Student: The target is an Alba-like domain-containing DNA/RNA-binding protein from Zygosaccharomyces, possibly just one domain of it, and the binder is a nanobody.

Target sequence: MSTVEYRNNETGLQLSNYSECLKFIQEHVVPDMLTGSIPNHEMSYRKVTKNDSIRRMIDRLQSESTPTICVFSYGPHIQKMLSILEIYTKTMYKENKSVKLHQWNKLNWFVNKVESCNELIHTRRRVPILVVIIERDDDQQTSKVQLESKGFTRQS

Starting nanobody: QVQLQESGGGLVQAGGSLRLSCAASGTISSINIMGWYRQAPGKEREFVATIIGGRITNYADSVKGRFTISRDNAKNTVYLQMNSLKPEDTAVYYCAVSRPGARNLDYYEDYWGQGTQVTVSS

Structure prediction before any mutation:
């Protein structure tokens, strides 16, 4: 029997249910990490799964009208997310060499507790949650101090 | 299965610098999360820094601006450059790799080094 936790609280999630895990991250994990640092109307959210098309996701990221995009995934989906972010960045610079993209990263974790048949042994396995904030406007200084104070690391 | 070997720990005065290295044996991919954790006497192990894909980094607030994590993929080695060291940085530093499980990719498995002592005198 396994139990997925976040911040020491049971979530009721199953890790194989990608839709529910990503919904939880968007509704609970991301807000915890930001605590109102970026106004809602200025941020778009993009969930990533391992089954997503890279080309379609790049098209979606390019078509976002908000100055800030929150891209996130967990566990096995992170590899696809890293590929999408790399290609998106390269594509944006190729199309407009004066574009300024600022990327901020933060890891978080689900903890999966697996109970052995003996009840006396619990296995704890961490499942990474990666949250990346991309800022696309020229007024990039407005959120730098806020994101750093929330533990995000500036990538670029 | 991954084996990790830390090096570079030691004694240093406050304000000084140290560079930790962690060599990993076995297969390491860009999806693997490599990082550093530390444990002071009587305290729980705490996060210091991680790196994914050679470029995605994250730091604990207490070390941000002073510590830099980097990775040499060709050598399967992760580094922690520690500058402006303070007595509160005194701890055993552990290298860790988190990677997807071989049989169930929904889970990550953690591998830990033996630790290297860092002592910062005031």
């Amino acid at each position: 029997m396994s139990t997925v936790e976040y911040r020491n609280n049971e979530t009721g999630l199953q890790l194989s249910n990608y839709s529910e895990c990503l919904k939880f991250i968007q509704e609970h994990v991301v807000p915890d990490m930001l605590t109102g640092s970026i106004p809602n109307h200025e941020m778009s959210y993009r969930k990533v799964t391992k089954n997503d098309s890279i080309r379609r996701m790049i098209d979606r990221l390019q078509s976002e009208s908000t100055p800030t995009i929150c891209v996130f995934s967990y566990g096995p989906h992170i590899q696809k997310m890293l590929s999408i972010l790399e290609i998106y960045t390269k594509t944006m610079y190729k199309e407009n060499k004066s574009v300024k993209l600022h990327q901020w990263n933060k890891l978080n974790w689900f903890v999966n507790k697996v109970e052995s048949c003996n009840e006396l042994i619990h296995t704890r396995r961490r499942v990474p949650i990666l949250v990346v904030i991309i800022e696309r406007d020229d007024d990039q200084q407005t959120s730098k101090v806020q994101l750093e104070s929330k533990g995000f690391t500036r990538q670029s | 299965q991954v084996q990790l070997q830390e090096s570079g720990g030691g004694l240093v005065q406050a304000g000084g610098s140290l560079r930790l290295s962690c060599a990993a044996s076995g297969t390491i991919s860009s999806i693997n999360i490599m990082g550093w954790y530390r444990q002071a006497p009587g305290k729980e192990r705490e996060f210091v820094a991680t790196i994914i894909g050679g470029r995605i980094t994250n730091y604990a607030d207490s070390v941000k601006g002073r510590f830099t994590i980097s990775r040499d993929n060709a050598k399967n080695t992760v580094y922690l450059q520690m500058n402006s060291l303070k007595p509160e940085d005194t701890a055993v530093y552990y290298c860790a790799v988190s990677r997807p499980g071989a049989r169930n990719l929904d889970y990550y498995e953690d591998y830990w080094g033996q630790g290297t002592q860092v002592t910062v005198s005031s």

Where is the site?

Tutor: It spans strands bearing the target's Leu107, Trp109, Arg126 and Pro128, a helix with Gln79 and Leu82, and loops around Leu15 and Gly75. Numbering is sequential along each chain, with no antibody scheme. All structures and outcomes here come from prediction, so real binding may differ.

Student: The first variant is I52T/Y107T/Y108P. In the nanobody, Ile52 of CDR2 lies against the target's Leu107. In CDR3, Tyr107 meets the target's Leu15, Asn112 and Arg125, while Tyr108 covers Gly75 and Pro128 and hydrogen-bonds to the Gly75 backbone. What happens?

Tutor: It is predicted to bind far worse than the start, with no reliable pose. Losing both aromatic rings and a hydrophobic side chain probably removes too much contact surface.

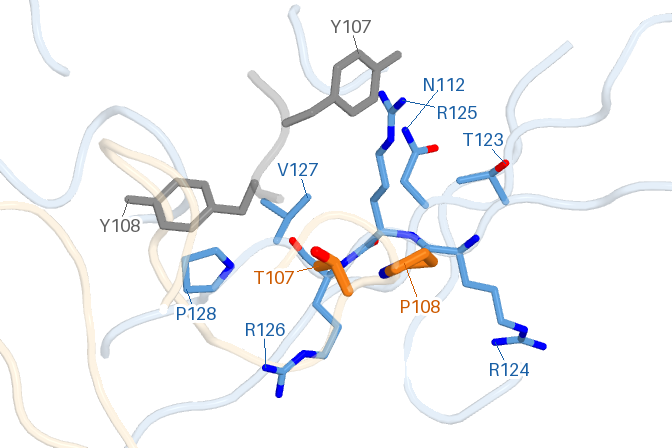
Y108P and Y107T near the target's Arg125 and Pro128, with old side chains gray, new ones orange and target residues blue. Here and below, any dashes link polar atoms that lie close in one sampled model; some don't hold up in repeat predictions, and the text doesn't count them.

Student: And L105F/Y108L, both in CDR3? Leu105 grazes the target's Pro76, and Tyr108 again rests on Gly75 and Pro128.

Tutor: This too is predicted to bind much worse, and its placement is uncertain. Leucine cannot make tyrosine's side-chain hydrogen bond, and phenylalanine adds bulk, but their effects can't be separated.

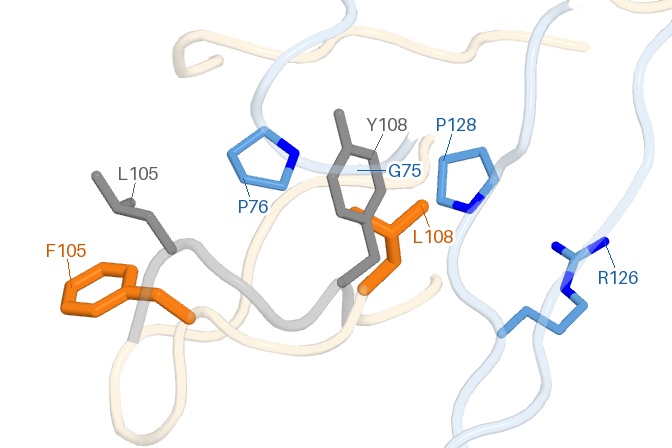
Y108L and L105F with the target's Gly75, Pro76 and Pro128.

Student: What about N58D? Asn58 in CDR2 sits against the target's Lys106.

Tutor: That is predicted to bind better and becomes the best design so far. Asp58 keeps the contact and adds hydrogen bonds to the target's Thr153 and Leu107 backbone, while the nanobody's Ile56 reaches Leu130. A carboxylate is a strong hydrogen-bond acceptor, which likely suits this strand.

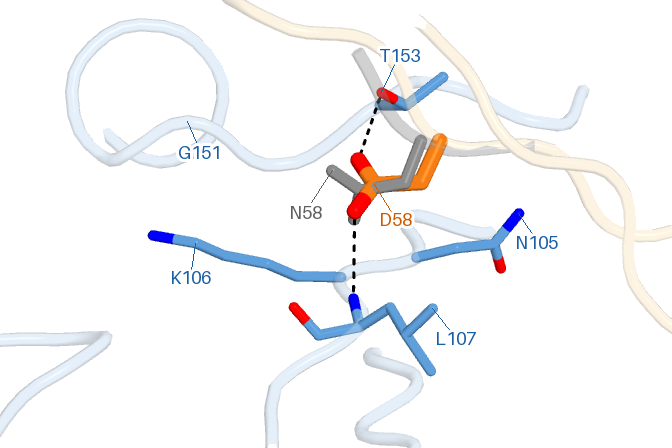
N58D beside the target's Lys106, Leu107 and Thr153.

Student: On that design, N104D/Y108L/D110Y alters CDR3. Asn104 has no lasting contact, Tyr108 covers the target's Gly75 and Pro128, and Asp110 forms a salt bridge with Arg126.

Tutor: The variant is predicted to bind better, so all three changes stay. The pose shifts: Tyr110 lies along the target's Arg125 and hydrogen-bonds to the Arg126 backbone, Leu108 meets Gly75 and Pro76, and Asp104 stays free. The nanobody's Tyr37 trades its hydrogen bond to Arg126 for packing, joined by Phe47, and Thr50 moves from the target's Leu107 to Trp109. Packing around the arginines may outweigh the lost salt bridge. Y108L also appeared in a losing variant, so its company seems to matter.

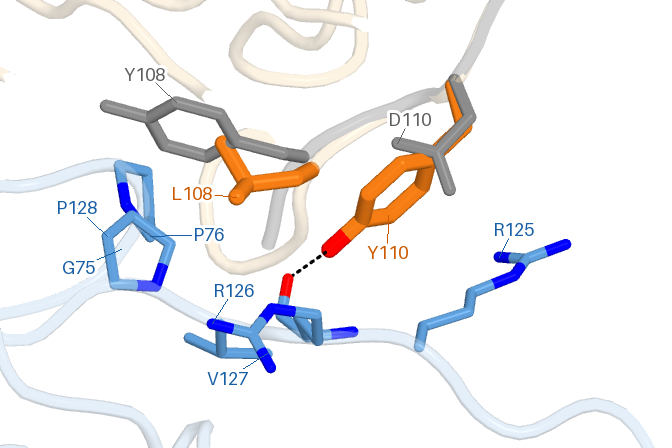
Y108L and D110Y with the target's Gly75, Pro76, Arg125 and Arg126.

Student: Next is T50P/T57L/Y107L. In CDR2, Thr50 contacts the target's Trp109 and Thr57 skims Leu107. CDR3's Tyr107 now leans on Leu15 and Ser16.

Tutor: It is predicted to bind far worse, and no dependable complex emerges. Proline may distort the nanobody's strand, and leucine may cover the target's loop less well than tyrosine.

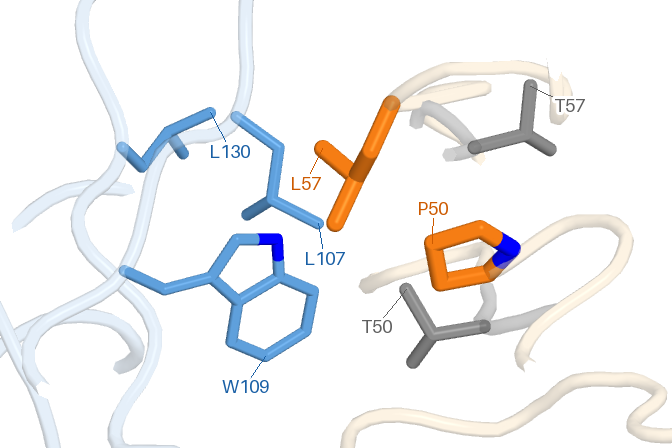
T57L and T50P near the target's Leu107 and Trp109.

Student: Y110D alone restores the original aspartate, replacing the tyrosine that engages the target's Arg125 and Arg126 backbone. How does it fare?

Tutor: The reversal is predicted to bind much worse. Asp110 only brushes Arg125, and no salt bridge returns. The nanobody's Pro100 and Leu105 also lose the target's Pro76 and Lys50, respectively. This isolates Tyr110 as valuable here, perhaps because its ring steadies CDR3.

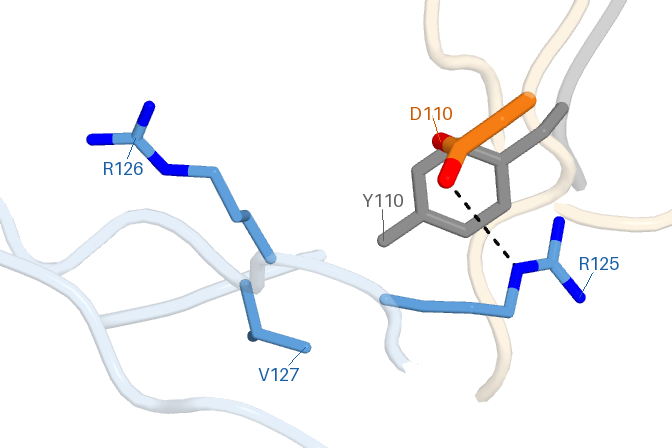
Y110D beside the target's Arg125 and Arg126.

Student: Then N32D/I52V? Asn32 in CDR1 lightly touches the target's Gln79, and Ile52 contacts Leu107 and Pro128.

Tutor: This pair is predicted to bind better, making it the best design so far. Asp32 settles against the target's Leu82, and Val52 keeps Leu107 but gives up Pro128. The nanobody's Leu105 leaves Lys50. The smaller valine may let the loops seat more closely, though the contacts don't clearly explain the gain or credit either change.

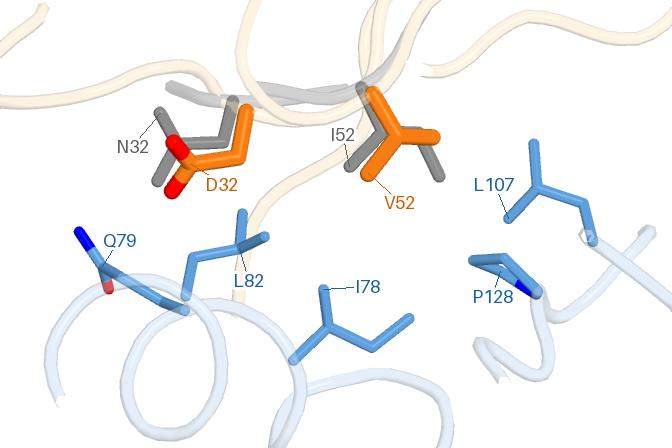
I52V and N32D with the target's Gln79, Leu82, Leu107 and Pro128.

Student: From there, what does V52W/D58V do? Both old residues touch the target's Leu107, and Asp58 now hydrogen-bonds to Trp109.

Tutor: It is predicted to bind far worse, without a trustworthy pose. Tryptophan may be too large for valine's space, and a valine side chain at 58 cannot accept a hydrogen bond.

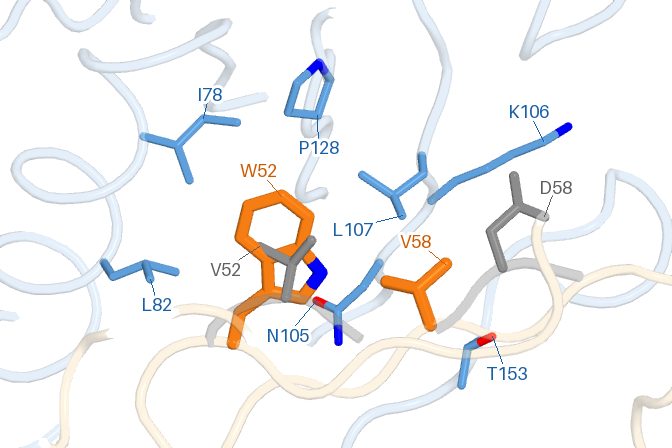
V52W and D58V near the target's Leu82, Lys106 and Leu107.

Student: And V52Y/P100Y? Val52 sits on the target's Leu107, and CDR3's Pro100 on Pro76.

Tutor: Again no convincing pose forms, and the variant is predicted to bind much worse. A ring at 52 may cause crowding, while removing proline could loosen CDR3.

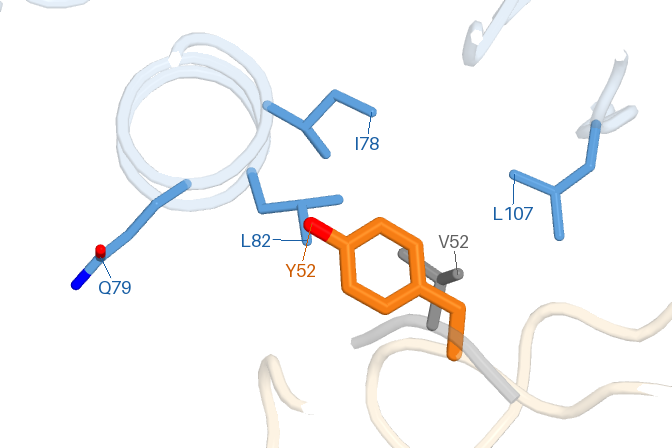
V52Y among the target's Ile78, Leu82 and Leu107.

Student: What of T57R, where the threonine makes only glancing contact with the target's Leu107?

Tutor: It is predicted to bind far worse. Arg57 makes a backbone hydrogen bond with the target's Asn105, but its charge finds no partner, and the nanobody's Ile33 loses Pro128. The long side chain may nudge the nanobody out of position.

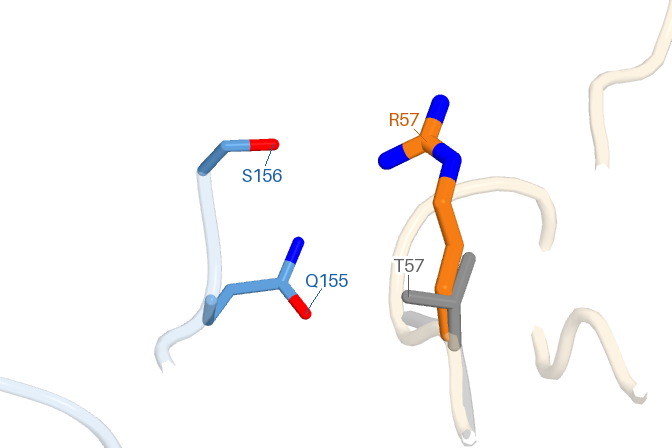
T57R near the target's Gln155 and Ser156.

Student: Now I56R/D58E/Y110E. CDR2's Ile56 nestles among the target's Asn105, Leu107 and Leu130, Asp58 bonds to Trp109, and Tyr110 lies along Arg125.

Tutor: The result is predicted to bind much worse, with its position unresolved. Charges replace useful packing at 56 and 110, and glutamate may overreach where aspartate fits.

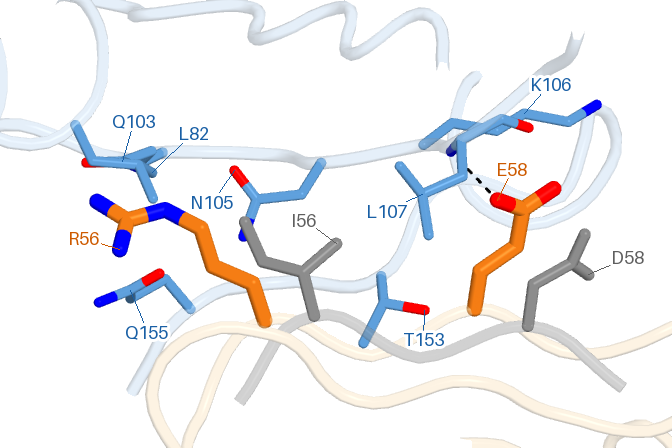
I56R and D58E around the target's Asn105, Lys106 and Leu107.

Student: How about P100T/L108F/Y110D? Pro100 meets the target's Pro76, Leu108 spans Gly75, Pro76 and Pro128, and Tyr110 holds Arg125 and the Arg126 backbone.

Tutor: It is predicted to bind far worse. The pose shifts, and Asp110 regains its salt bridge with the target's Arg126, while the nanobody's Arg55 forms one with Glu86. Yet Thr100 hardly reaches Pro76, Phe108 misses it, and the nanobody's Phe47 and Thr50 both leave Trp109. The salt bridges apparently don't repay the lost packing.

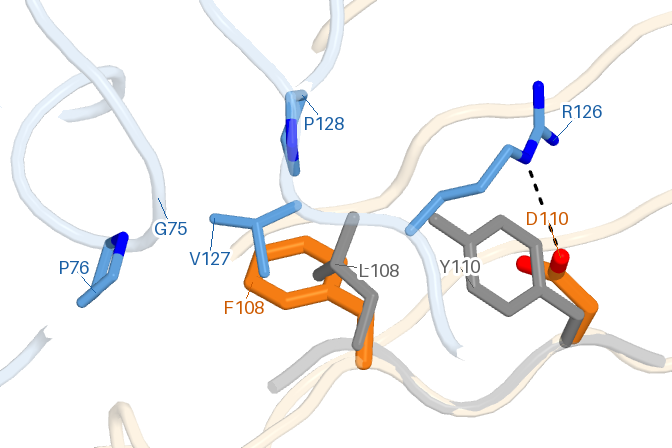
L108F and Y110D with the target's Gly75, Arg126 and Pro128.

Student: And S30L? Ser30 in CDR1 just skims the target's Gln79.

Tutor: That change is predicted to bind much worse. Leu30 finds no stable partner, and the contacts don't explain so large a drop. An exposed hydrophobic side chain may disturb CDR1.

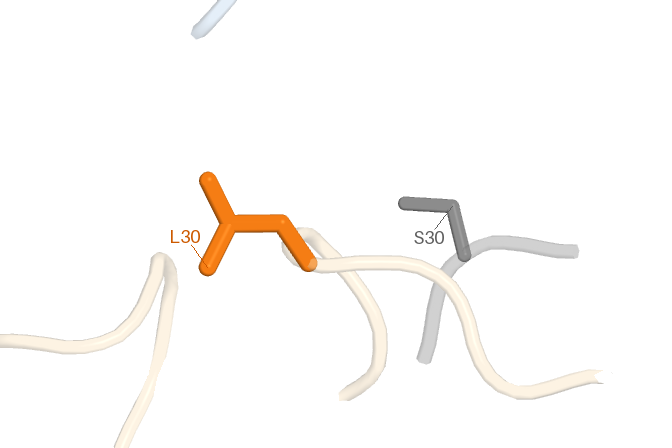
S30L, with no target residue close enough to be drawn.

Student: What comes of D32L/R55K/I56E? Asp32 touches the target's Leu82, CDR2's Arg55 lies on Gln155, and Ile56 contacts Asn105, Leu107 and Leu130.

Tutor: The variant is predicted to bind far worse, despite new contacts such as a salt bridge from Asp58 to the target's Arg126. Leu32 moves to Ile78, Lys55 scarcely reaches Gln155, and Glu56 hydrogen-bonds to Asn105 but loses Leu130. The nanobody's Phe47 also leaves Trp109. A carboxylate beside the target's leucines is a plausible cost.

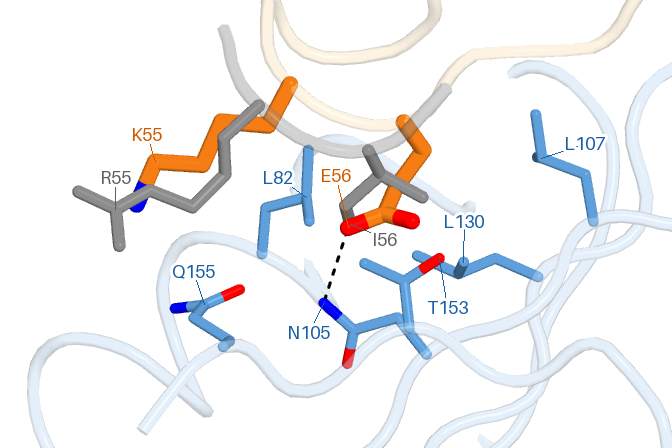
I56E and R55K near the target's Asn105, Leu107, Leu130 and Gln155.

Student: What about V52P, again replacing the valine on the target's Leu107?

Tutor: Proline there is predicted to bind much worse, leaving no credible pose. It is close to valine in size, so its constrained backbone and missing amide hydrogen are the likelier problem.

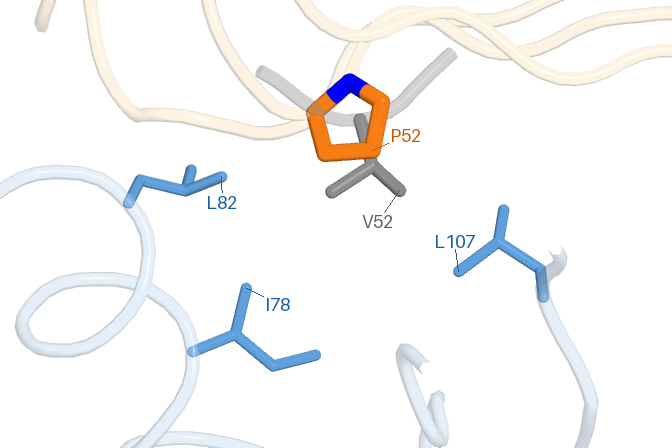
V52P with the target's Ile78, Leu82 and Leu107.

Student: Consider I56Y/D106E/Y110L. Ile56 sits by the target's Leu107 and Leu130, and Tyr110 by Arg125. CDR3's Asp106 touches Ser16, hydrogen-bonds to Tyr18 and forms a salt bridge with Lys50.

Tutor: This is predicted to bind far worse, and its docking is unreliable. Tyrosine may crowd the leucines, glutamate may misplace the charge, and leucine lacks the ring at 110. Any of these could be responsible.

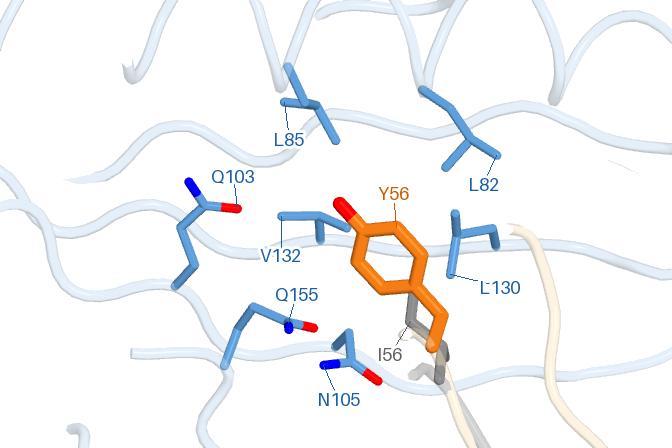
I56Y among the target's Leu82, Asn105 and Leu130.

Student: And I56V, which trims the side chain touching the target's Asn105, Leu107 and Leu130?

Tutor: It is predicted to bind much worse. Val56 keeps the same neighbors, though the nanobody's Phe47 loses the target's Trp109. Isoleucine's extra carbon may fill the space more snugly, but the contacts only partly explain the drop.

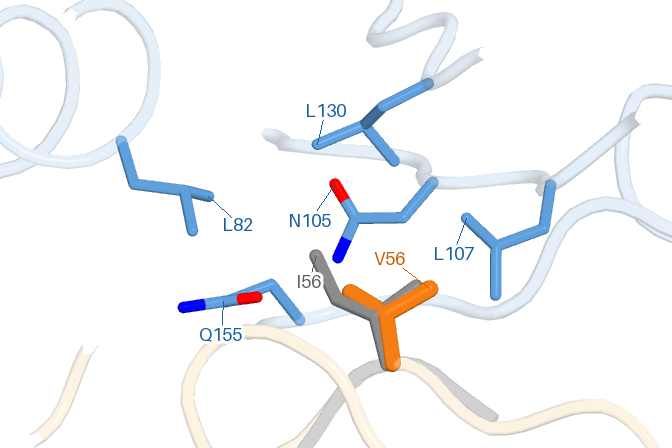
I56V against the target's Asn105, Leu107 and Leu130.

Student: What does S30G/E109Y do? Ser30 grazes the target's Gln79, and the nanobody's Glu109, in CDR3, has no persistent contact.

Tutor: The pair is predicted to bind far worse. Gly30 still brushes Gln79 and Tyr109 finds no partner, while Phe47 again leaves the target's Trp109. The cause is unclear, but may be altered loop shape.

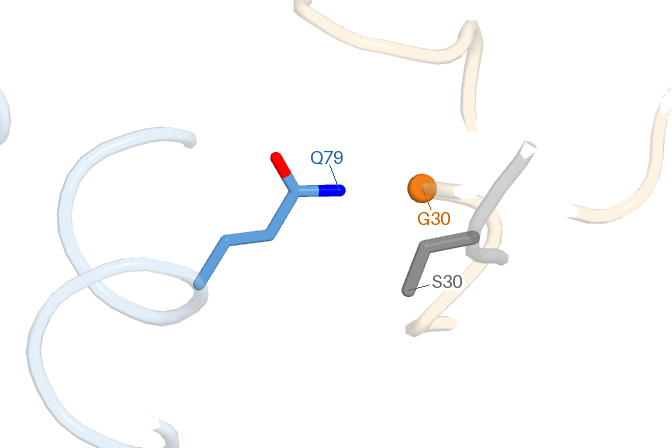
S30G beside the target's Gln79.

Student: Which design comes out best overall?

Tutor: The one carrying N32D/I52V/N58D/N104D/Y108L/D110Y. It is predicted to bind far better than the start, and its modelled interface is confident.

Final sequence: QVQLQESGGGLVQAGGSLRLSCAASGTISSIDIMGWYRQAPGKEREFVATIVGGRITDYADSVKGRFTISRDNAKNTVYLQMNSLKPEDTAVYYCAVSRPGARDLDYLEYYWGQGTQVTVSS

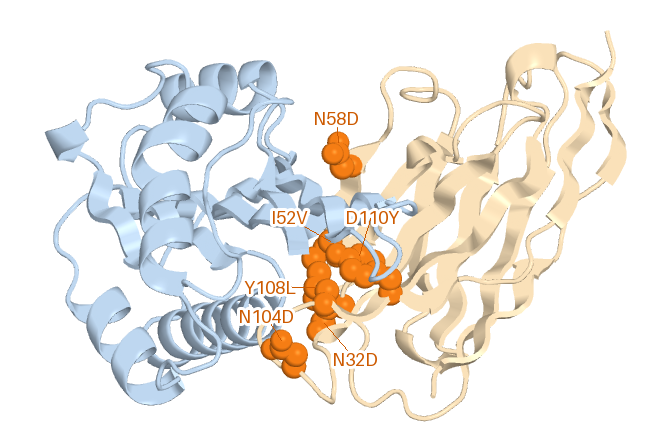
The final complex, with the target pale blue, the nanobody pale orange and side chains that differ from the start as orange spheres.

Student: So what does this target want from a binder?

Tutor: The predictions favor close hydrophobic packing on its strands, with a few well-placed acids. In the nanobody's CDR2, that means a compact aliphatic residue such as Val52 on the target's Leu107, the full isoleucine at 56 against Leu107 and Leu130, and Asp58 hydrogen-bonding to Trp109. The nanobody's Phe47 and Thr50 also cover Trp109, and several losing variants give up that Phe47 contact.

In CDR3, they favor Tyr110 along the target's Arg125 over an acid there. The best design also sets Pro100 and Leu108 against the target's Pro76, Tyr107 on Leu15, and Asp106 by Tyr18 and Lys50, though none of these is tested alone.

The predictions argue against proline at the nanobody's position 52, arginine at 57 and leucine at 30. Rings at 52 and charges at 56 also look unfavorable, though they appear only alongside other changes. On this surface, an added salt bridge is not expected to make up for lost packing.